# Mutating a helical minibinder against a Prevotellaceae sigma-70 factor

The starting design was a 71-residue minibinder with two helices, set against an RNA polymerase sigma-70 factor from Prevotellaceae, or possibly one domain of it. All structures and outcomes here were predicted rather than measured, and real binding may differ.

Target sequence: MEIAKDIILRMAQGDQSAFETMFRRFYPKVHRFVSLLLKNREDTNDVCQIIFIKVWNKREKFIRIRDFDAYLFILTKYTVINYLSTQRSIPLDIDNLANLYANTSSPYDDVVAKDTQVLIDMVVENMPPQRQAVYRMSREQHLTNEEIAACLGIQKKTVENHLNLALKEIKKTLYLMVFIVWHWV

Starting design: SEEEERRRIRRELKKEAKRLARQAKATFRIIKELKKSEDEDAKEIYRILIRLFFRLEKEIGEIMFYILWLS

Modelled complex:
Amino acid sequence: MEIAKDIILRMAQGDQSAFETMFRRFYPKVHRFVSLLLKNREDTNDVCQIIFIKVWNKREKFIRIRDFDAYLFILTKYTVINYLSTQRSIPLDIDNLANLYANTSSPYDDVVAKDTQVLIDMVVENMPPQRQAVYRMSREQHLTNEEIAACLGIQKKTVENHLNLALKEIKKTLYLMVFIVWHWV
Amino acid sequence: SEEEERRRIRRELKKEAKRLARQAKATFRIIKELKKSEDEDAKEIYRILIRLFFRLEKEIGEIMFYILWLS
């Protein structure tokens, strides 16, 4: 769906009325897309708010924009993916996460239900080497963050960051794979 | 019409996503077999196929996201 180039240019120059016109035109499309990915009304509303705040804050980029719809698609997609990778409802261990995804009705049955641990192992194998080592020392060797830090010659805070990023990467990958399979098979 | 063109684009994208999904499934089966091997050559192929698998899944995901955007 097209919007007048005049409206986009006026928004780029700080016209709040033009922004409101763009918002009313695109919000239903963005909200629909986000709601299909998140399934939670509160999360959907939060992500939509983030997206349109980013549009306003980056408005001067639109002075030379050729395809605002394509820009909004890319922004929306990355905002949803980032939101999923940082979402924390509970600190979950890997076994609990695997059980959560195994209970979804997945049309990719021979992969998700039986092979979730294989998928987790593949995600870990694909991590940067230090993050992979930290994850395995913590989850497979049961070392404390202090022990891992001492072993690797890094700070405890760095160990904590590696573990947080590892869990986010696993959660994001499993969620996207379950979502993809559920919609396509 | 515009609606017919969107439907044609979605149909072509779904066809490509299904082709990539078949490749991802085949790749995953090989990965499971190679994971069992202790051979060093098999371990290197295992790592290569893991990268291919996630590239295929990323491509499938990109196609799916765009189909949803066009809907």
């Amino acid at each position: 769906m097209e919007i007048a180039k005049d409206i986009i240019l006026r928004m780029a120059q700080g016209d709040q009325s033009a922004f409101e016109t763009m918002f009313r035109r695109f919000y239903p499309k963005v909200h629909r897309f986000v709601s299909l990915l998140l399934k939670n009304r509160e999360d959907t509303n939060d992500v939509c708010q983030i997206i349109f705040i980013k549009v306003w804050n980056k408005r001067e980029k639109f002075i030379r924009i050729r395809d605002f719809d394509a820009y909004l698609f890319i922004l929306t997609k990355y905002t949803v993916i980032n939101y999923l990778s940082t979402q924390r409802s509970i600190p979950l261990d890997i076994d609990n996460l695997a059980n959560l995804y195994a209970n979804t009705s997945s049309p990719y049955d021979d992969v998700v239900a039986k092979d979730t641990q294989v998928l987790i192992d593949m995600v870990v194998e694909n991590m940067p080497p230090q993050r992979q080592a930290v994850y395995r020392m913590s989850r497979e060797q049961h070392l404390t963050n202090e022990e891992i830090a001492a072993c690797l010659g890094i700070q405890k805070k760095t160990v904590e960051n590696h573990l947080n990023l590892a869990l986010k990467e696993i959660k994001k990958t499993l969620y996207l794979m379950v979502f993809i399979v559920w919609h396509w098979v | 019409s515009e609606e017919e063109e969107r439907r044609r684009i979605r149909r072509e994208l779904k066809k490509e996503a299904k082709r990539l999904a078949r490749q991802a499934k085949a790749t995953f089966r090989i990965i499971k077999e190679l994971k069992k091997s202790e051979d060093e050559d098999a371990k290197e192929i295992y790592r290569i196929l893991i990268r291919l698998f996630f590239r295929l899944e990323k491509e499938i995901g990109e196609i799916m996201f765009y189909i949803l955007w066009l809907s």

Near the end of the binder's second helix, F65 and W69 lay against a largely hydrophobic patch around target F33 and F73, while M64 met target F179, I180 and W184. Binder F28 and I31 from the first helix joined I50, F53 and F54 from the second around target M122. Salt bridges reached target K77, D115, D121 and E125. Below, residues belong to the binder unless marked as the target's.

## 1. F53->L + Y66->I + W69->D

The predicted effect was strongly negative. In the second helix, F53 had touched target L119, M122 and M177, and Y66 target F73. W69 had nestled among target V30, F33, L72 and F73, hydrogen-bonding to target D69. The mutant could not be placed reliably. Aspartate plausibly suited neither that greasy patch nor the nearby acid, though its effect was not isolated.

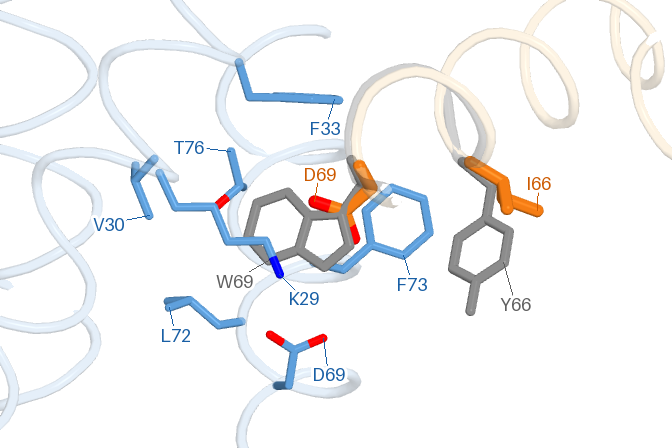
W69->D and Y66->I overlaid on the earlier pose near target F33, D69 and F73, with old side chains gray, new ones orange and target residues blue. Here and below, any dashes link polar atoms that lie close in one sampled model; a bond that most other predictions lack is treated as absent in the text.

## 2. F28->V + R29->L

This first-helix mutant ranked about level with the starting design, which remained the current lead. F28 had spanned target V111, D115, V118, L119 and M122, whereas the shorter valine reached only V111. Position 29 made no lasting contact either way. New contacts, including A24 with target Y108 and a salt bridge from K25 to target D110, may have offset the loss.

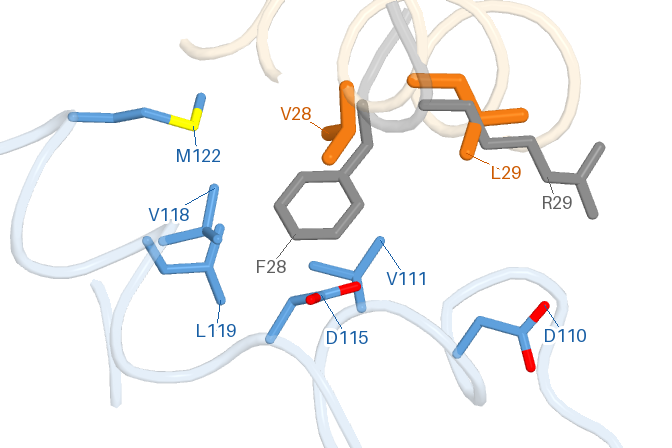
F28->V and R29->L, with target V111, D115, V118 and M122.

## 3. I50->F + S71->Q

The pair came out behind in the prediction. I50 had rested on target M122 and E125 from the second helix, and the terminal S71 had grazed target R32. A phenyl ring may have crowded position 50, but no dependable pose was available to show it.

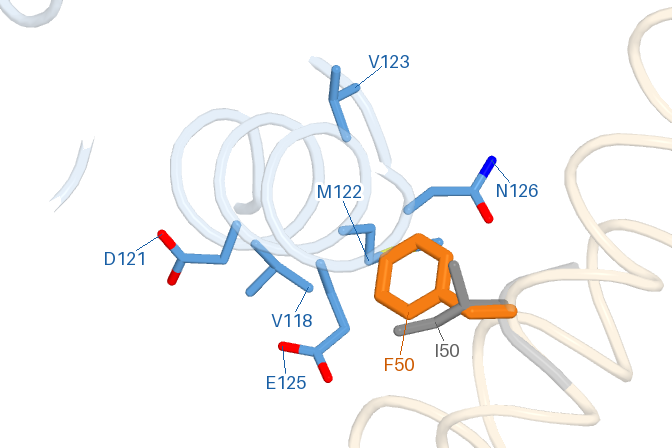
I50->F overlaid on the earlier pose near target M122, E125 and N126.

## 4. K14->L + F54->N

These mutations were predicted to diminish binding sharply. K14, in the first helix, had no stable partner, but F54 had covered target M122, V123, N126 and T173. The mutant's placement was uncertain. Putting a small polar amide where a hydrophobic ring had been seemed the likelier cause.

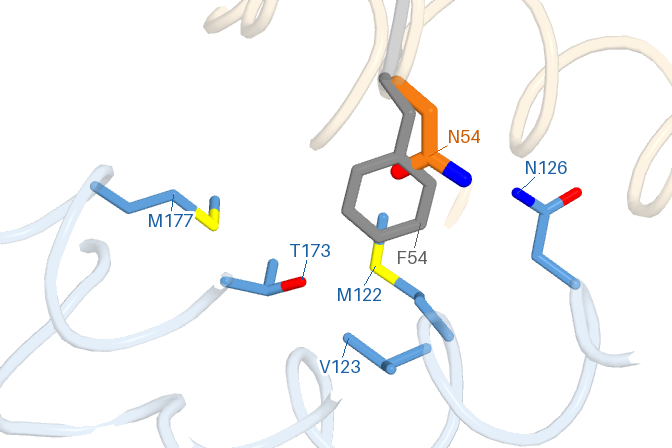
F54->N overlaid on the earlier pose beside target M122, V123, N126 and T173.

## 5. Y46->R + R47->K

The modelled interaction got stronger, and this mutant became the current lead. In the second helix, Y46 had leaned on target E125 while R47 formed a salt bridge with it. Now R46 made that bridge and K47 only brushed the glutamate. Position 46 may have offered arginine a better approach to the acid, even though K35 lost its bridge to target D121.

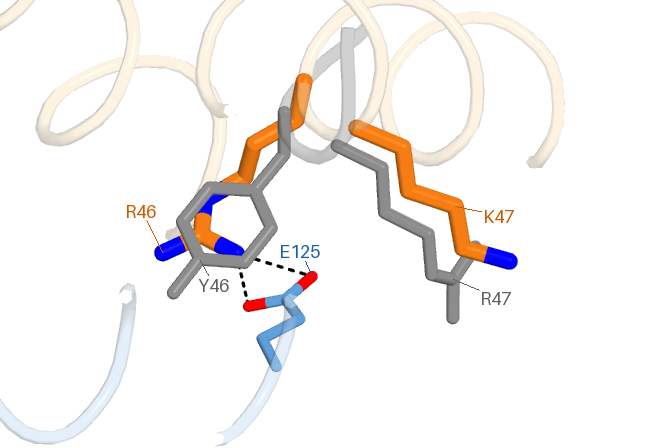
Y46->R and R47->K beside target E125.

## 6. F28->M + F65->W

The mutant ranked far lower than the current lead. F28 had lain along target V111, D115, V118 and M122, and F65 had been surrounded by target F33, L37, F73, K77, I81, L176 and F179. No trustworthy pose emerged. Since position 28 had already tolerated valine, an oversized indole at 65 was the more plausible culprit.

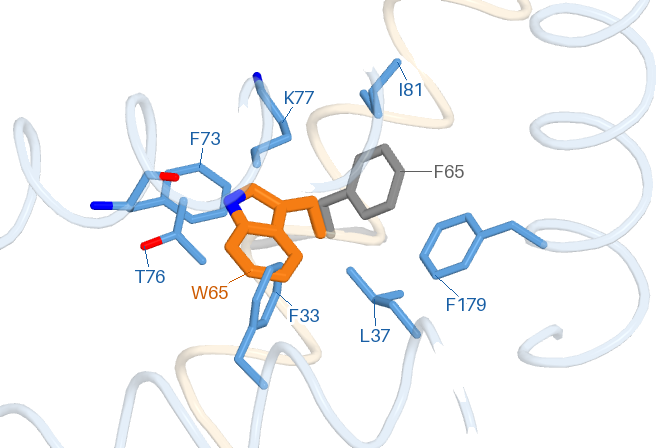
F65->W overlaid on the earlier pose among target F33, L37, F73 and I81.

## 7. F28->Y + F65->D

Predicted binding fell steeply. Tyrosine added a hydroxyl to the ring that had faced target V118 and M122, while aspartate put a charge where F65 had filled the pocket lined by target F33, L37 and F73. The complex was no longer well defined. Burying a carboxylate is costly and probably mattered more.

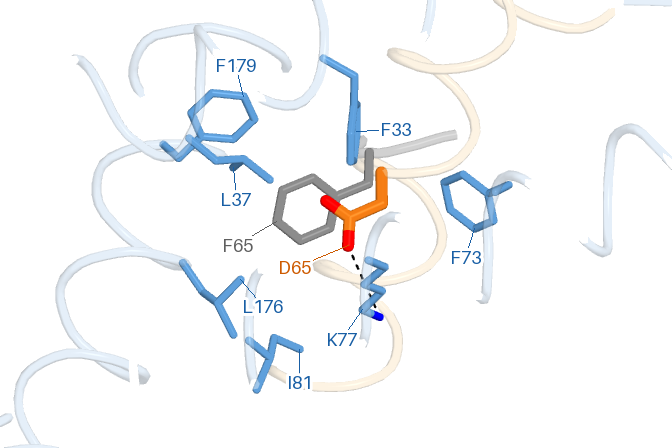
F65->D with target F33, L37, F73, K77 and F179.

## 8. K47->Q + F53->H

This pair finished far behind in the prediction. K47 had only skimmed target E125, whereas F53 had pressed against target L119, M122 and M177. Histidine is smaller and more polar than phenylalanine and likely matched those nonpolar neighbours poorly, although the mutant gave no reliable pose to check.

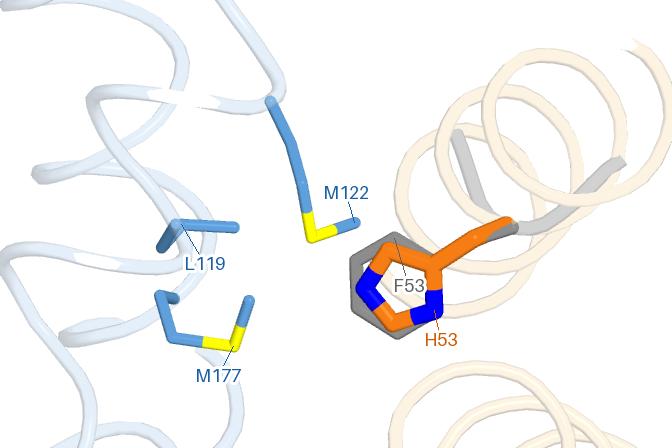
F53->H overlaid on the earlier pose near target L119, M122 and M177.

## 9. K18->G + R51->W + Y66->Q

The modelled interaction became much weaker. K18 in the first helix had lain against target W184; in the second, R51 had grazed target N126 and Y66 had met target F73. The binder no longer settled into a clear position. Glycine could have loosened its helix, and glutamine gave up aromatic packing, but the contributions could not be separated.

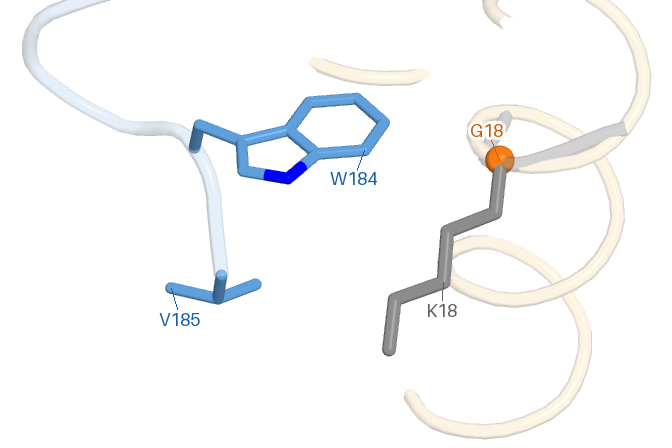
K18->G overlaid on the earlier pose beside target W184 and V185.

## 10. A24->W + E62->L + M64->F

Together these had a large negative predicted effect. A24 in the first helix had sat against target Y108. In the second, E62 had lightly touched target F73 and K77, and M64 had fitted among target F179, I180, H183 and W184. Rigid rings at 24 or 64 may have been too bulky, though the uncertain pose left this open.

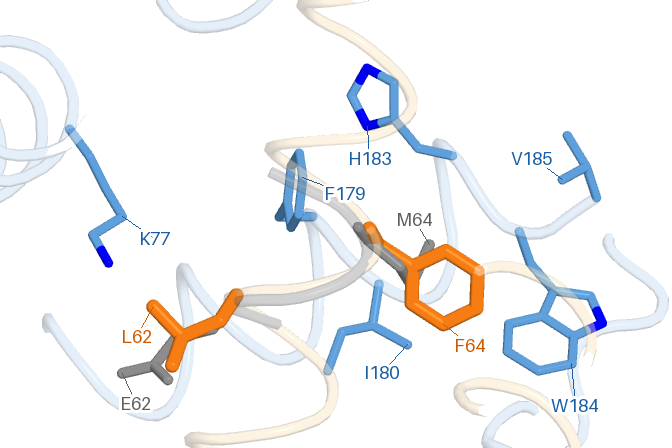
M64->F and E62->L overlaid on the earlier pose near target K77, F179, I180 and W184.

## 11. F54->L + F65->L

The double leucine mutant ranked lower. L54 kept target V123 and N126 but lost target L119, M122 and T173. L65 stayed in its pocket but fell short of target I81 and L176. Leucine apparently preserved the hydrophobic character while filling less space at both sites; which loss mattered more was unclear.

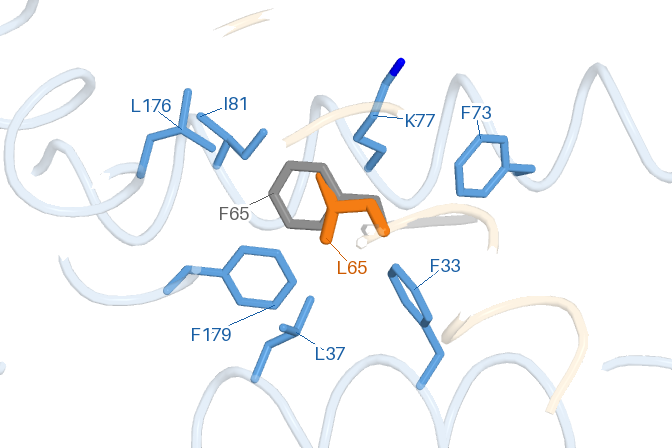
F65->L among target F33, L37, F73, I81 and L176.

## 12. K25->I + E62->D

This combination was predicted to boost binding and became the current lead. In the first helix, K25 had touched target P107, and I25 reached target Y108 as well. In the second, D62 turned a glancing contact with target K77 into a salt bridge. F53 also gained contact with target Y108. The added nonpolar packing, the better-placed charge or both could explain the gain.

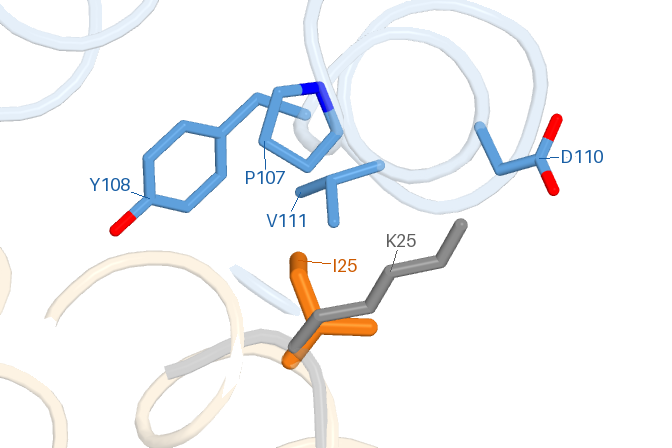
K25->I beside target P107, Y108 and V111.

## 13. K58->D + F65->A + Y66->R

The prediction put this second-helix mutant far behind. K58 had barely reached target L176, F65 had occupied the hydrophobic pocket, and Y66 had flanked target F73. No convincing placement remained. Alanine would leave that pocket mostly empty, consistent with the setback in every other mutant that replaced F65, though none changed it alone.

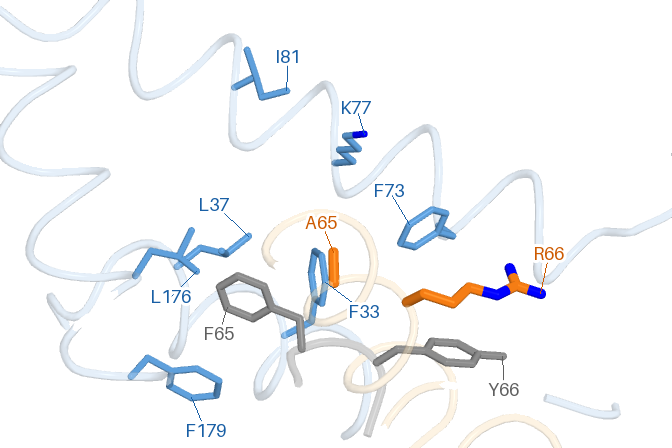
F65->A and Y66->R with target F33, L37, F73 and K77.

## 14. F54->L + K58->E + G61->A

The predicted effect was positive, and all three second-helix mutations entered the current lead. L54 again held only target V123 and N126. However, E58 formed a salt bridge with target K172, where lysine had offered a like charge, and A61 set a methyl group against target L176 and I180, which glycine had hardly touched. Alanine also favors helices. These gains plausibly outweighed the reduced packing at 54 and the loss of F53's contacts with target Y108 and M177.

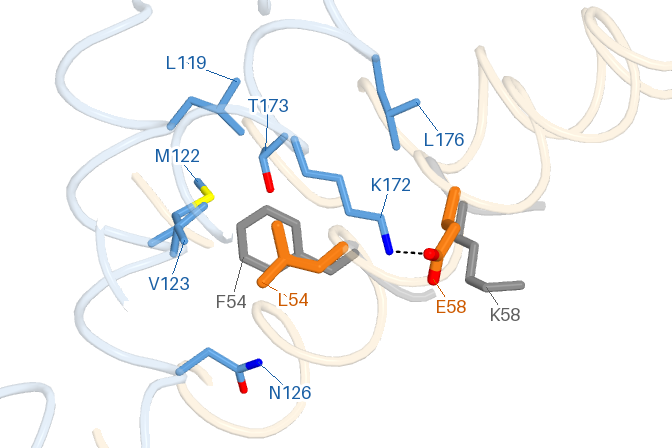
F54->L and K58->E with target V123, N126, K172 and L176.

## 15. R11->K + A21->I + R51->K

This mutant came out ahead in the prediction and took over as the current lead. In the first helix, position 11 still had no steady partner, but I21 extended alanine's contact with target W184 to target Y108 and I180, probably filling a hydrophobic gap. K51 hydrogen-bonded to target N126, which arginine had only brushed, and L68 gained a backbone hydrogen bond with target R32. No single mutation could be credited.

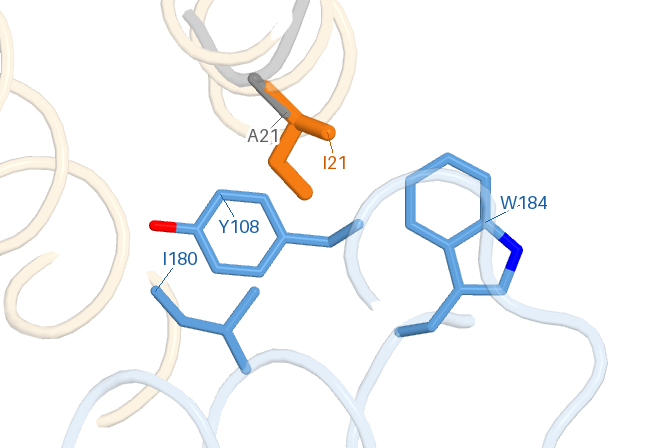
A21->I among target Y108, I180 and W184.

## 16. I31->M + K51->A

The modelled interaction weakened. In the first helix, M31 touched target M122 just as isoleucine had, while A51 could not make lysine's hydrogen bond to target N126. That lost bond was the visible explanation, although methionine's greater flexibility might also have carried a cost.

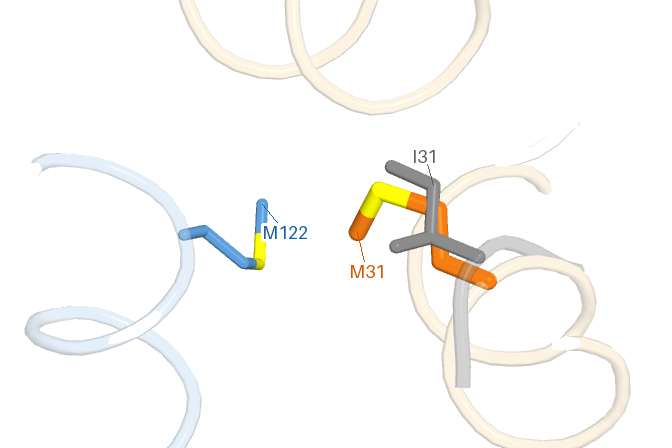
I31->M beside target M122.

## 17. R46->L + Y66->F + W69->F

These second-helix mutations ranked much lower than the current lead. L46 gave up the salt bridge to target E125, while F66 still met target F73. F69 retained target K29, F33 and F73 but lost target V30, L72 and T76, along with the hydrogen bond to target D69. The bond between L68 and target R32 also disappeared. The missing charge at 46 and the smaller ring at 69, which lacked the indole NH, were both likely contributors.

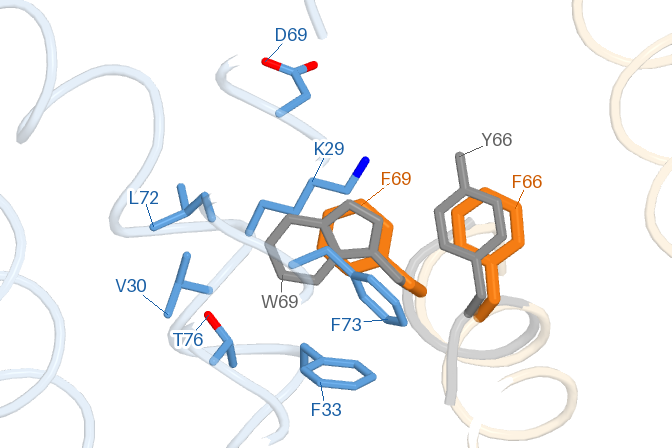
W69->F and Y66->F with target K29, F33, D69 and F73.

## The final design and what the target wants

Mutant 15 was the best overall, ranking far above the start with a confidently predicted interface. It carried R11->K + A21->I + K25->I + Y46->R + R47->K + R51->K + F54->L + K58->E + G61->A + E62->D.

Final design: SEEEERRRIRKELKKEAKRLIRQAIATFRIIKELKKSEDEDAKEIRKILIKLFLRLEEEIADIMFYILWLS

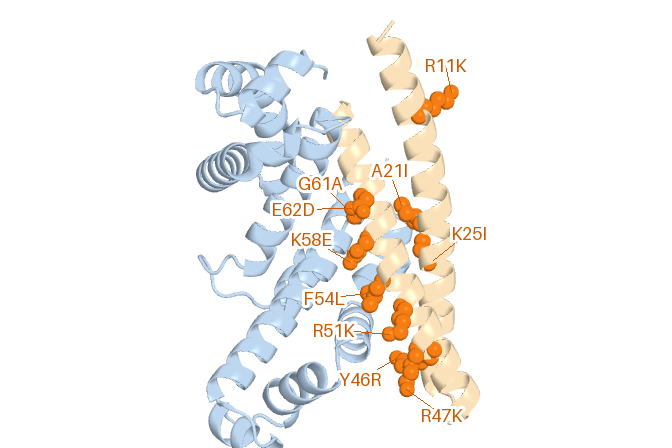
The final complex, with the target pale blue, the binder pale orange and side chains that differ from the start as orange spheres.

The predictions favor keeping an aromatic core: F65 in the pocket around target F33, L37 and F73, W69 beside it with a hydrogen bond to target D69, and F53 against target L119 and M122. Around this core they favor aliphatic packing, with I21 and I25 near target Y108, I50 on target M122, and A61 and M64 near target I180. Smaller hydrophobic residues were accommodated at 28 and 54 when new contacts formed elsewhere.

At the edges, the favored designs pair binder R46 with target E125, E58 with target K172, D62 with target K77, and K51 with target N126. The predictions argue against polar residues at 53, 54 or 65, resizing F65, shrinking W69, and adding rings at 24, 50 or 64. Because every mutant combined mutations, these preferences for individual positions remain inferences.